# Editing a minibinder against a Caldicellulosiruptor anti-sigma factor

The target was a putative anti-sigma regulatory factor and serine/threonine protein kinase from Caldicellulosiruptor, possibly a single domain of it. Its site was mostly helical, with a hydrophobic patch beside several charged side chains.

Target sequence: MDQIMLTIPPKAEYIMVVRLTLSGIAARAGFDFETIEDLKMAISEVFNLFEIEKLKREVFLEFNVTDAYLDIKIFVPDGEMVDNEFAKMILQTLIDEAEFERTEEGHRVKIKKFHRGV

Starting binder, 81 residues: SKKEKLKALRAEFKNLIRAQYRLYDKEMAELRELKNKAKKAGSKEVKVFEEKMKEALKRHQAALYEFYLDFKKKEKEIKSQ

Predicted structure:
């Protein structure tokens, strides 16, 4: 398992850095172009839920790569998340799993895409 | 069959979502570029582009929600057959 960590300021211009990082990681992991586009759309949807320009603290991302999947764990230590049932369904249409958790420390979001081996 | 109709409906829904994201990504990239140029120029237009980006996000979310409602309606109709 390979793990890559990324910390970004809470500014919308850095979402493109996240998308580029994700593209590089997913391409190296062997995901096809269409799946990489779906992952980029999913990560953007996660950031849309938090209105990143209203956040006061950095956002932390953890990319986990295995032979079976790519997952992305996103920790947002401040801010409020919009109602996630609709967003969860949209995300699960684009990728395989989406989980949302509120803790005392902040919001944690996990999105996952399995390698296609149907 | 019912199973095949549901599979086709889910595929259609996914394609609608993908298409909406492509439009949204393109619009946001254009607005971001315009905002950055205005910022370098010290122009009041920075706020105009920021507002347009907020409006684009709202339209994007509304479009996705509309696709979701249509999907749920059609899904229910198929399951009731």
């Amino acid at each position: 398992m390979d793990q890559i960590m990324l910390t970004i300021p809470p500014k919308a211009e850095y979402i493109m850095v996240v998308r580029l990082t994700l593209s590089g990681i997913a391409a190296r992991a062997g995901f096809d172009f269409e799946t990489i586009e779906d992952l980029k759309m999913a990560i953007s949807e996660v950031f849309n839920l938090f209105e990143i320009e209203k956040l006061k603290r950095e956002v932390f991302l953890e990319f986990n790569v295995t032979d079976a999947y790519l997952d992305i764990k996103i920790f947002v230590p401040d801010g409020e998340m919009v109602d996630n049932e609709f967003a969860k369904m949209i995300l699960q249409t684009l990728i395989d799993e989406a989980e949302f958790e509120r803790t005392e420390e902040g919001h944690r979001v996990k999105i996952k895409k399995f390698h296609r081996g149907v | 069959s019912k199973k095949e109709k549901l599979k086709a409906l889910r595929a259609e829904f996914k394609n609608l979502i993908r298409a909406q994201y492509r439009l949204y990504d393109k619009e946001m990239a254009e607005l971001r570029e315009l905002k950055n140029k205005a910022k370098k120029a010290g122009s009041k237009e920075v706020k105009v582009f920021e507002e347009k980006m907020k409006e684009a996000l709202k339209r994007h979310q509304a479009a996705l929600y509309e696709f979701y409602l249509d999907f749920k309606k059609k899904e229910k109709e198929i399951k009731s057959q």

Two binder helices faced the site, and each candidate was made from, and compared with, the best design so far, called the incumbent. Every structure and outcome here was computed, with nothing measured in the laboratory.

## 1. R22E

Binder R22, in helix 1, only grazed target E34 and M41. Replacing it with glutamate was computed to be unfavorable. E22 found no stable partner, and its charge may have suited the acidic surroundings poorly. The starting design remained the incumbent.

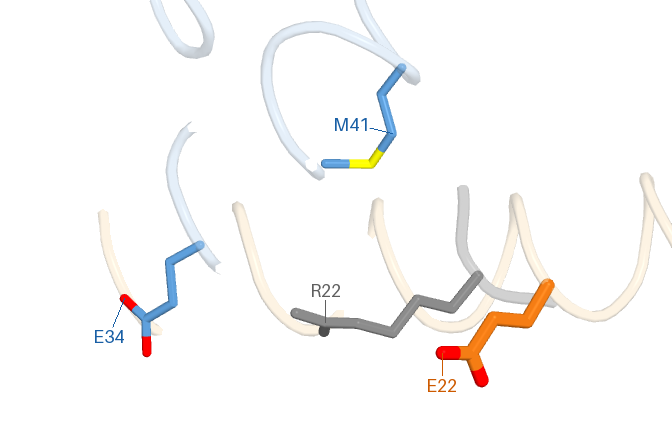
R22E near target E34 and M41, with the old side chain gray, the new one orange and target residues blue. Only one of the repeated predictions is pictured each time, with dashes for its possible hydrogen bonds; the text follows the consensus of the predictions, so the two can differ.

## 2. R18K+Y24W+Y65D

In helix 1, binder R18 formed salt bridges with target E34 and D38, and Y24 brushed target N48. Y65, in helix 2, rested on target F86. Computed binding went down sharply, and the edits were dropped. No reliable pose emerged. Putting aspartate beside a hydrophobic ring was a plausible cost, but the three effects could not be separated.

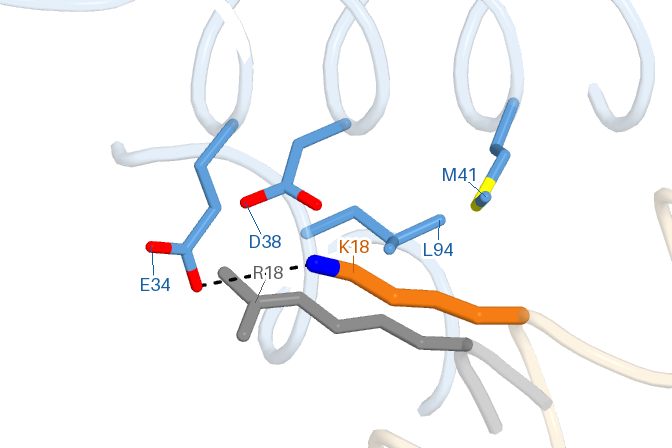
R18K with target E34, D38, M41 and L94.

## 3. K14N+Y21R+Y24M

Binder K14 paired with target D38 and leaned on T93. Binder Y21 lay against target M41 and E45, hydrogen-bonding to the latter, while Y24 skimmed target N48. The combination was predicted to be severely damaging and was discarded. The binder could not be placed with confidence; losing the lysine's salt bridge may have contributed.

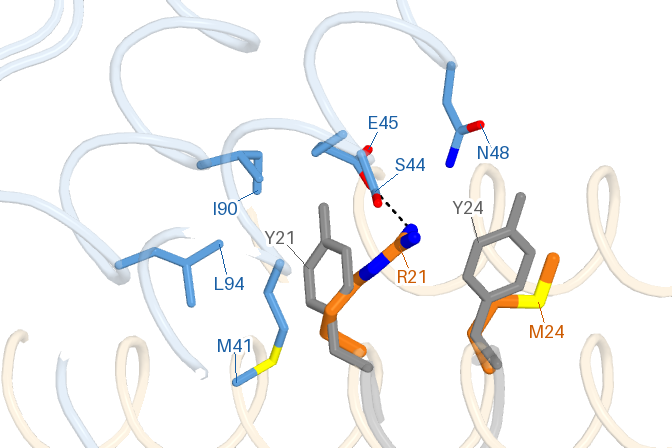
Y21R and Y24M with target M41, E45 and N48.

## 4. K14Q+I17L+Y65R

These edits replaced binder K14 (on target D38 and T93), I17 (on target I90, T93 and L94) and Y65 (on target F86). The modelled interaction got weaker, so the incumbent stayed. Q14 and L17 made only glancing contacts, and binder R18 lost its bridge to target E34. R65 still met target F86, and binder Y68 gained target I90. A looser helix 1 was the likely cost, though no edit was isolated.

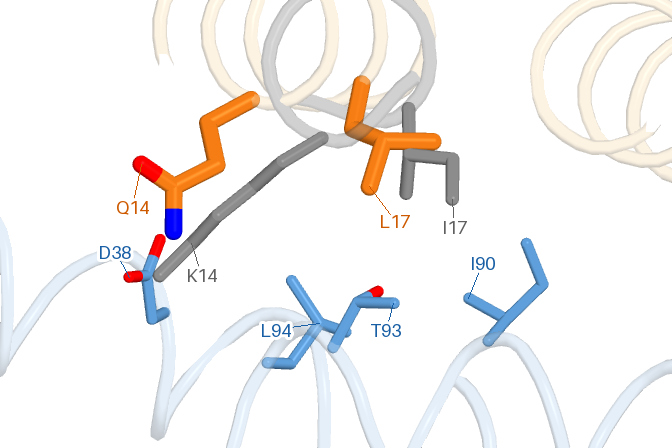
I17L and K14Q with target D38, I90, T93 and L94.

## 5. R18Y

Tyrosine replaced the binder arginine that bridged target E34 and D38. Computed binding went down, and R18 was retained. Y18 hydrogen-bonded to both acids and reached target M41, but binder K14 slipped off target T93, and I17 off target I90 and T93. Neutral hydrogen bonds apparently could not make up for the lost charge pairing and packing.

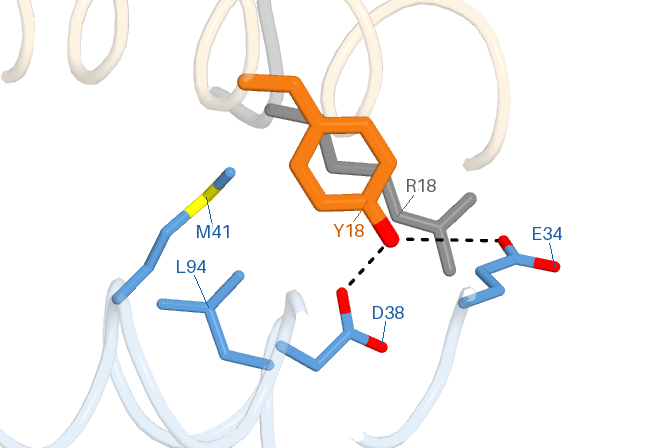
R18Y with target E34, D38 and M41.

## 6. D25P

Binder D25, in helix 1, held a salt bridge with target R19. Proline here was computed to be strongly unfavorable and was rejected. The prediction gave no trustworthy pose. Proline removed the charge and, lacking a backbone NH, probably disturbed the helix too.

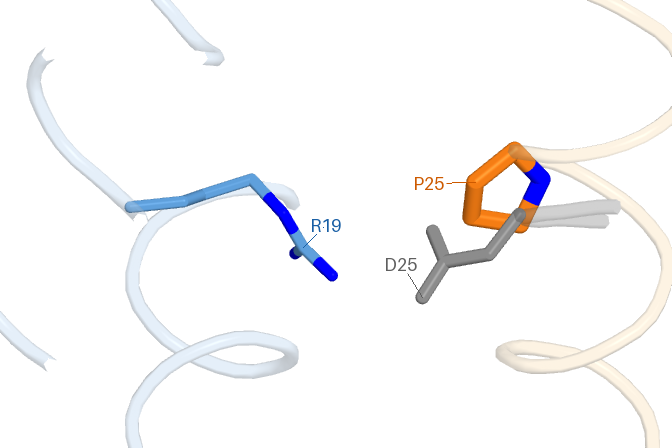
D25P with target R19.

## 7. Y21K+Y24M+Y65H

Three binder tyrosines changed: Y21 on target M41 and E45, Y24 at the edge of target N48, and Y65 on target F86. The modelled interaction got much weaker, leaving the incumbent in place. With no dependable pose, the cause stayed unclear. This set shared Y24M and a basic residue at 21 with candidate 3.

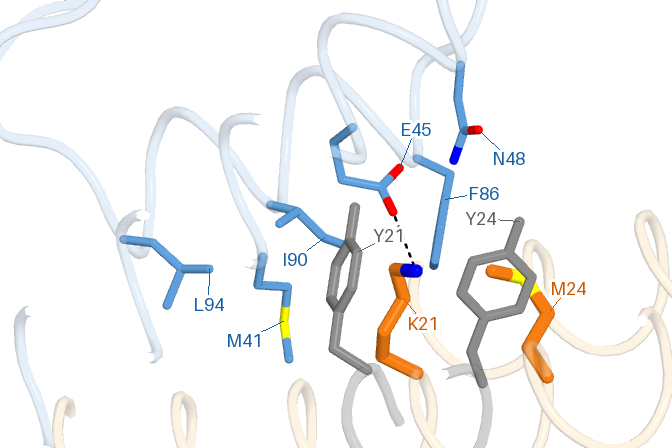
Y21K and Y24M with target M41, E45 and N48.

## 8. F13L

Binder F13, in helix 1, sat on target M89, I90 and T93. Leucine was predicted to be advantageous, and this candidate became the incumbent. L13 kept target M89 and T93, while binder L64 picked up I90. Binder Y21 also gained a hydrogen bond to the backbone of target E45. The smaller hydrophobic side chain may have let both helices settle more snugly.

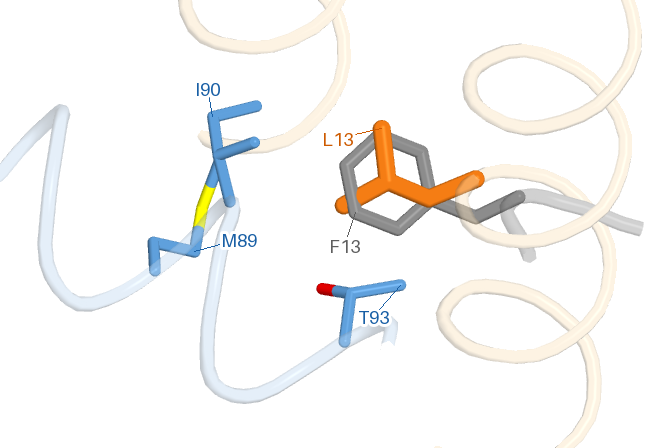
F13L with target M89, I90 and T93.

## 9. L13P

Binder L13 covered target M89 and T93. With proline in its place, computed binding went down steeply, so leucine stayed. P13 scarcely reached target T93, and binder Y21 lost its bond to the backbone of target E45. Proline probably both underfilled the patch and strained helix 1.

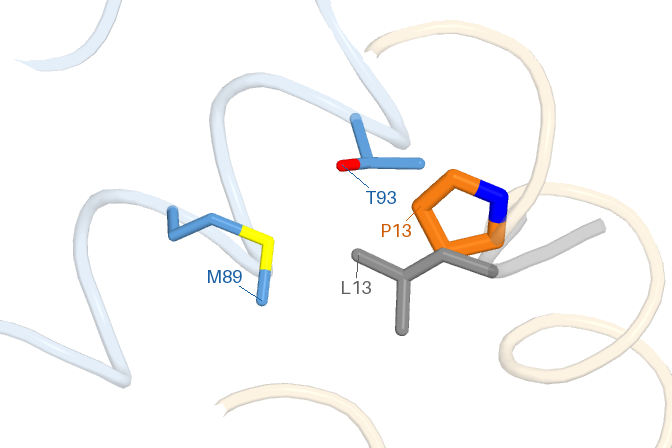
L13P with target M89 and T93.

## 10. F71V

In helix 2, binder F71 lay against target M89. Valine was computed to be unfavorable and was not kept. V71 still touched that methionine, but binder L64 lost target I90, suggesting that the larger ring supported the neighboring packing.

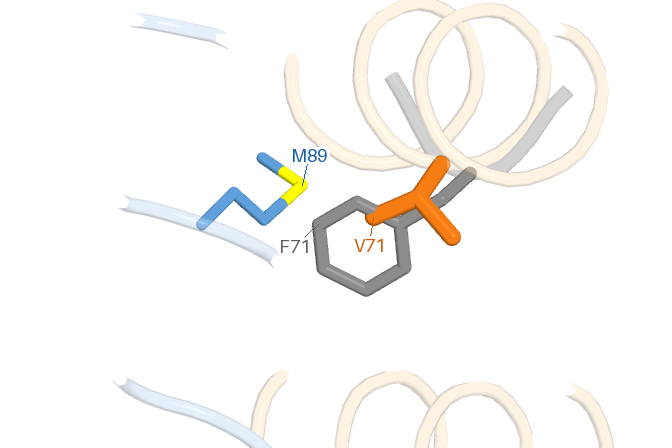
F71V with target M89.

## 11. Y24I

Binder Y24 had only a faint contact with target N48. The modelled interaction got weaker with isoleucine, and tyrosine stayed. I24 made no lasting target contact, though so small a loss did not readily explain the result.

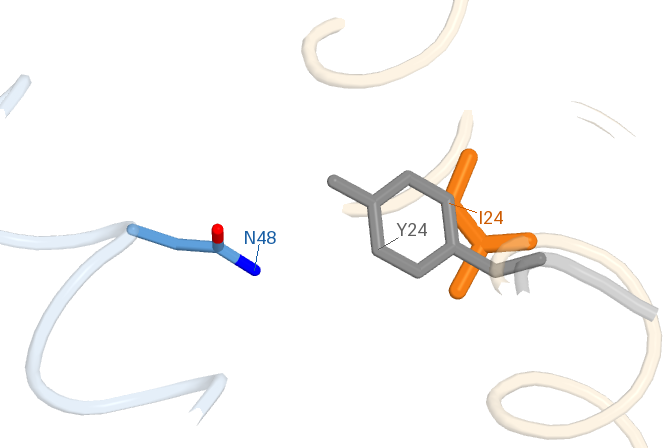
Y24I with target N48.

## 12. L13Y+D25N+L57Q

Binder L13 rested on target M89 and T93, D25 paired with target R19, and L57, in helix 2, met target N48. Together the edits were predicted to be highly damaging, and none was adopted. The binder's placement became uncertain. Renewed bulk at 13, a neutralized salt bridge and a more polar residue at 57 could each have contributed.

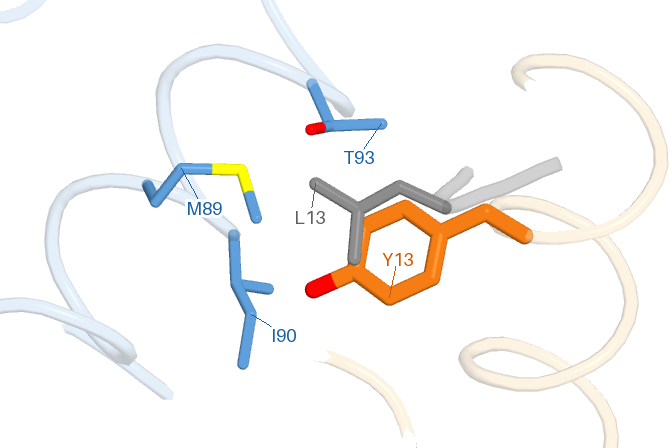
L13Y with target M89, I90 and T93.

## 13. Y68K

Binder Y68, in helix 2, spanned target E85, F86 and M89. Lysine sent computed binding far down, and the incumbent stood. K68 kept target F86 and M89 but did not pair with E85. Binder L13 lost target M89, and L64 lost target I90. The broad ring had probably helped organize this hydrophobic cluster.

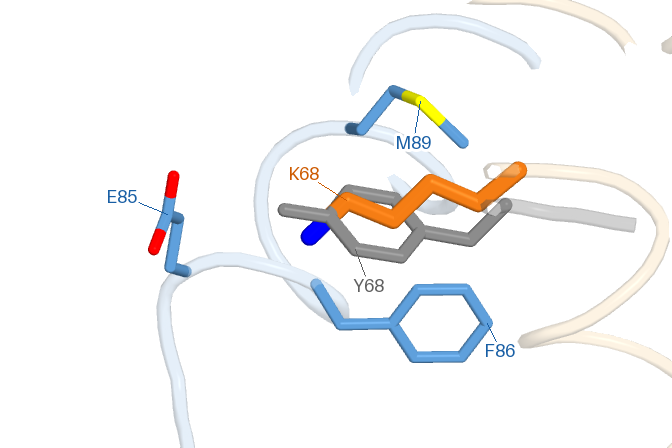
Y68K with target E85, F86 and M89.

## 14. Y21S

Binder Y21 packed against target M41 and E45, with hydrogen bonds to both backbones and to the E45 side chain. The modelled interaction got stronger with serine, making this the new incumbent. S21 kept only the M41 packing, but binder H60 now lay against target E45 and hydrogen-bonded to it. Removing the ring apparently made room for helix 2 to engage.

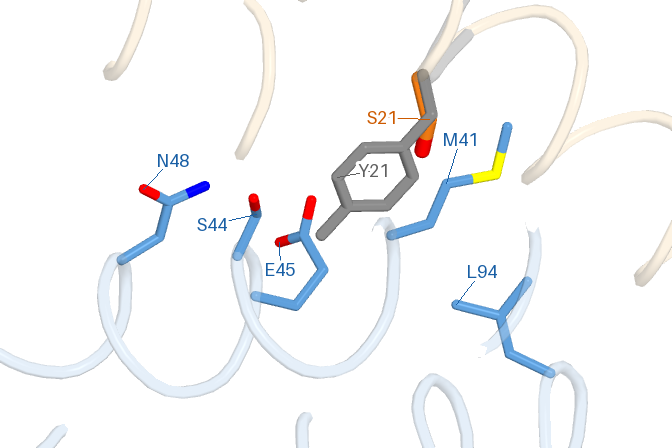
Y21S with target M41, E45 and N48.

## 15. N15E+M28I+Q61M

Binder N15 and M28, in helix 1, had no stable target contacts, while Q61, in helix 2, hydrogen-bonded to the backbone of target N48. The set was computed to be favorable, and all three edits entered the incumbent. M61 nestled against target L49 and F86, and binder S21 gained a hydrogen bond to target E45. E15 and I28 still had no steady partners. The added hydrophobic packing was a plausible explanation, but Q61M was never tried alone.

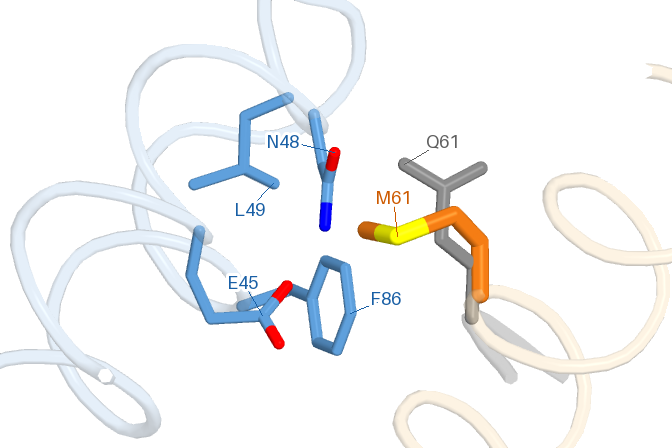
Q61M with target N48, L49 and F86.

## 16. S21Y+R32N+M61Q

Binder S21 touched target M41 and hydrogen-bonded to E45, R32 grazed target A12, and M61 lay on target L49 and F86. Computed binding went down substantially, and the candidate was set aside. Y21 hydrogen-bonded to target E45, but binder H60 no longer did. Q61 only brushed target N48 and F86, and N32 had no steady contact. Binder R18 and R22 lost packing on target E34 and M41, respectively. Reversing two earlier edits probably mattered, although R32N could have shared the cost.

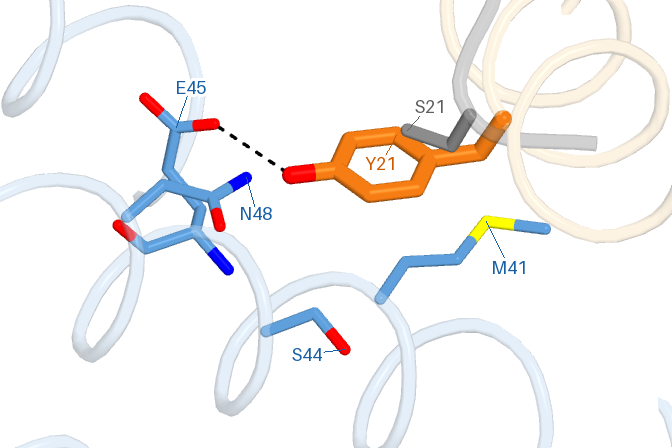
S21Y with target M41, E45 and N48.

## The final design

Candidate 15 was the best overall, carrying F13L+N15E+Y21S+M28I+Q61M. Its modelled interaction was much stronger than the starting design's, and its interface was predicted with confidence.

Final binder: SKKEKLKALRAELKELIRAQSRLYDKEIAELRELKNKAKKAGSKEVKVFEEKMKEALKRHMAALYEFYLDFKKKEKEIKSQ

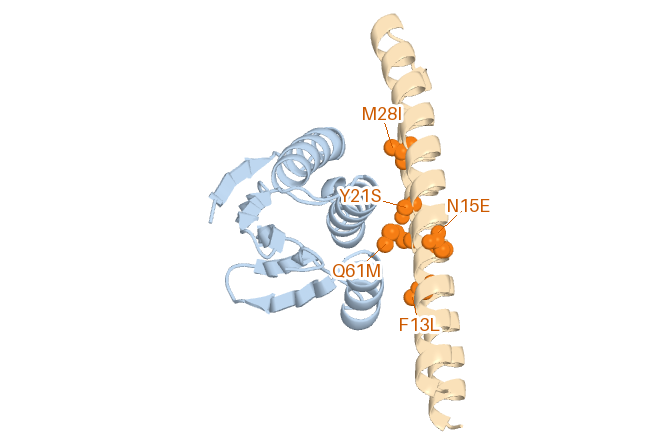
The final complex, with the target pale blue, the binder pale orange and side chains that differ from the start as orange spheres.

## What this target wants from a binder

The predictions favored close hydrophobic cover of target L49, F86, M89, I90, T93 and L94, supplied by binder L13, I17, M61, L64, Y65, Y68 and F71. Size mattered by position: leucine beat phenylalanine at 13, whereas aromatic rings beat lysine at 68 and valine at 71. Support for I17, M61 and Y65 came only from contacts and combined edits.

Around that patch, the predictions favored complementary charges: binder K14 and R18 facing target D38 and E34, and binder D25 facing target R19. Of these, only R18 was tested with a single edit other than proline. Small, polar serine was preferred to tyrosine at binder position 21, where it shared target E45 with binder H60.

The predictions disfavored proline at 13 and 25 in helix 1, glutamate at 22 and isoleucine at 24. They also cautioned against judging a side chain by its own contacts alone, since R18Y and Y21S each changed how other binder residues met the target.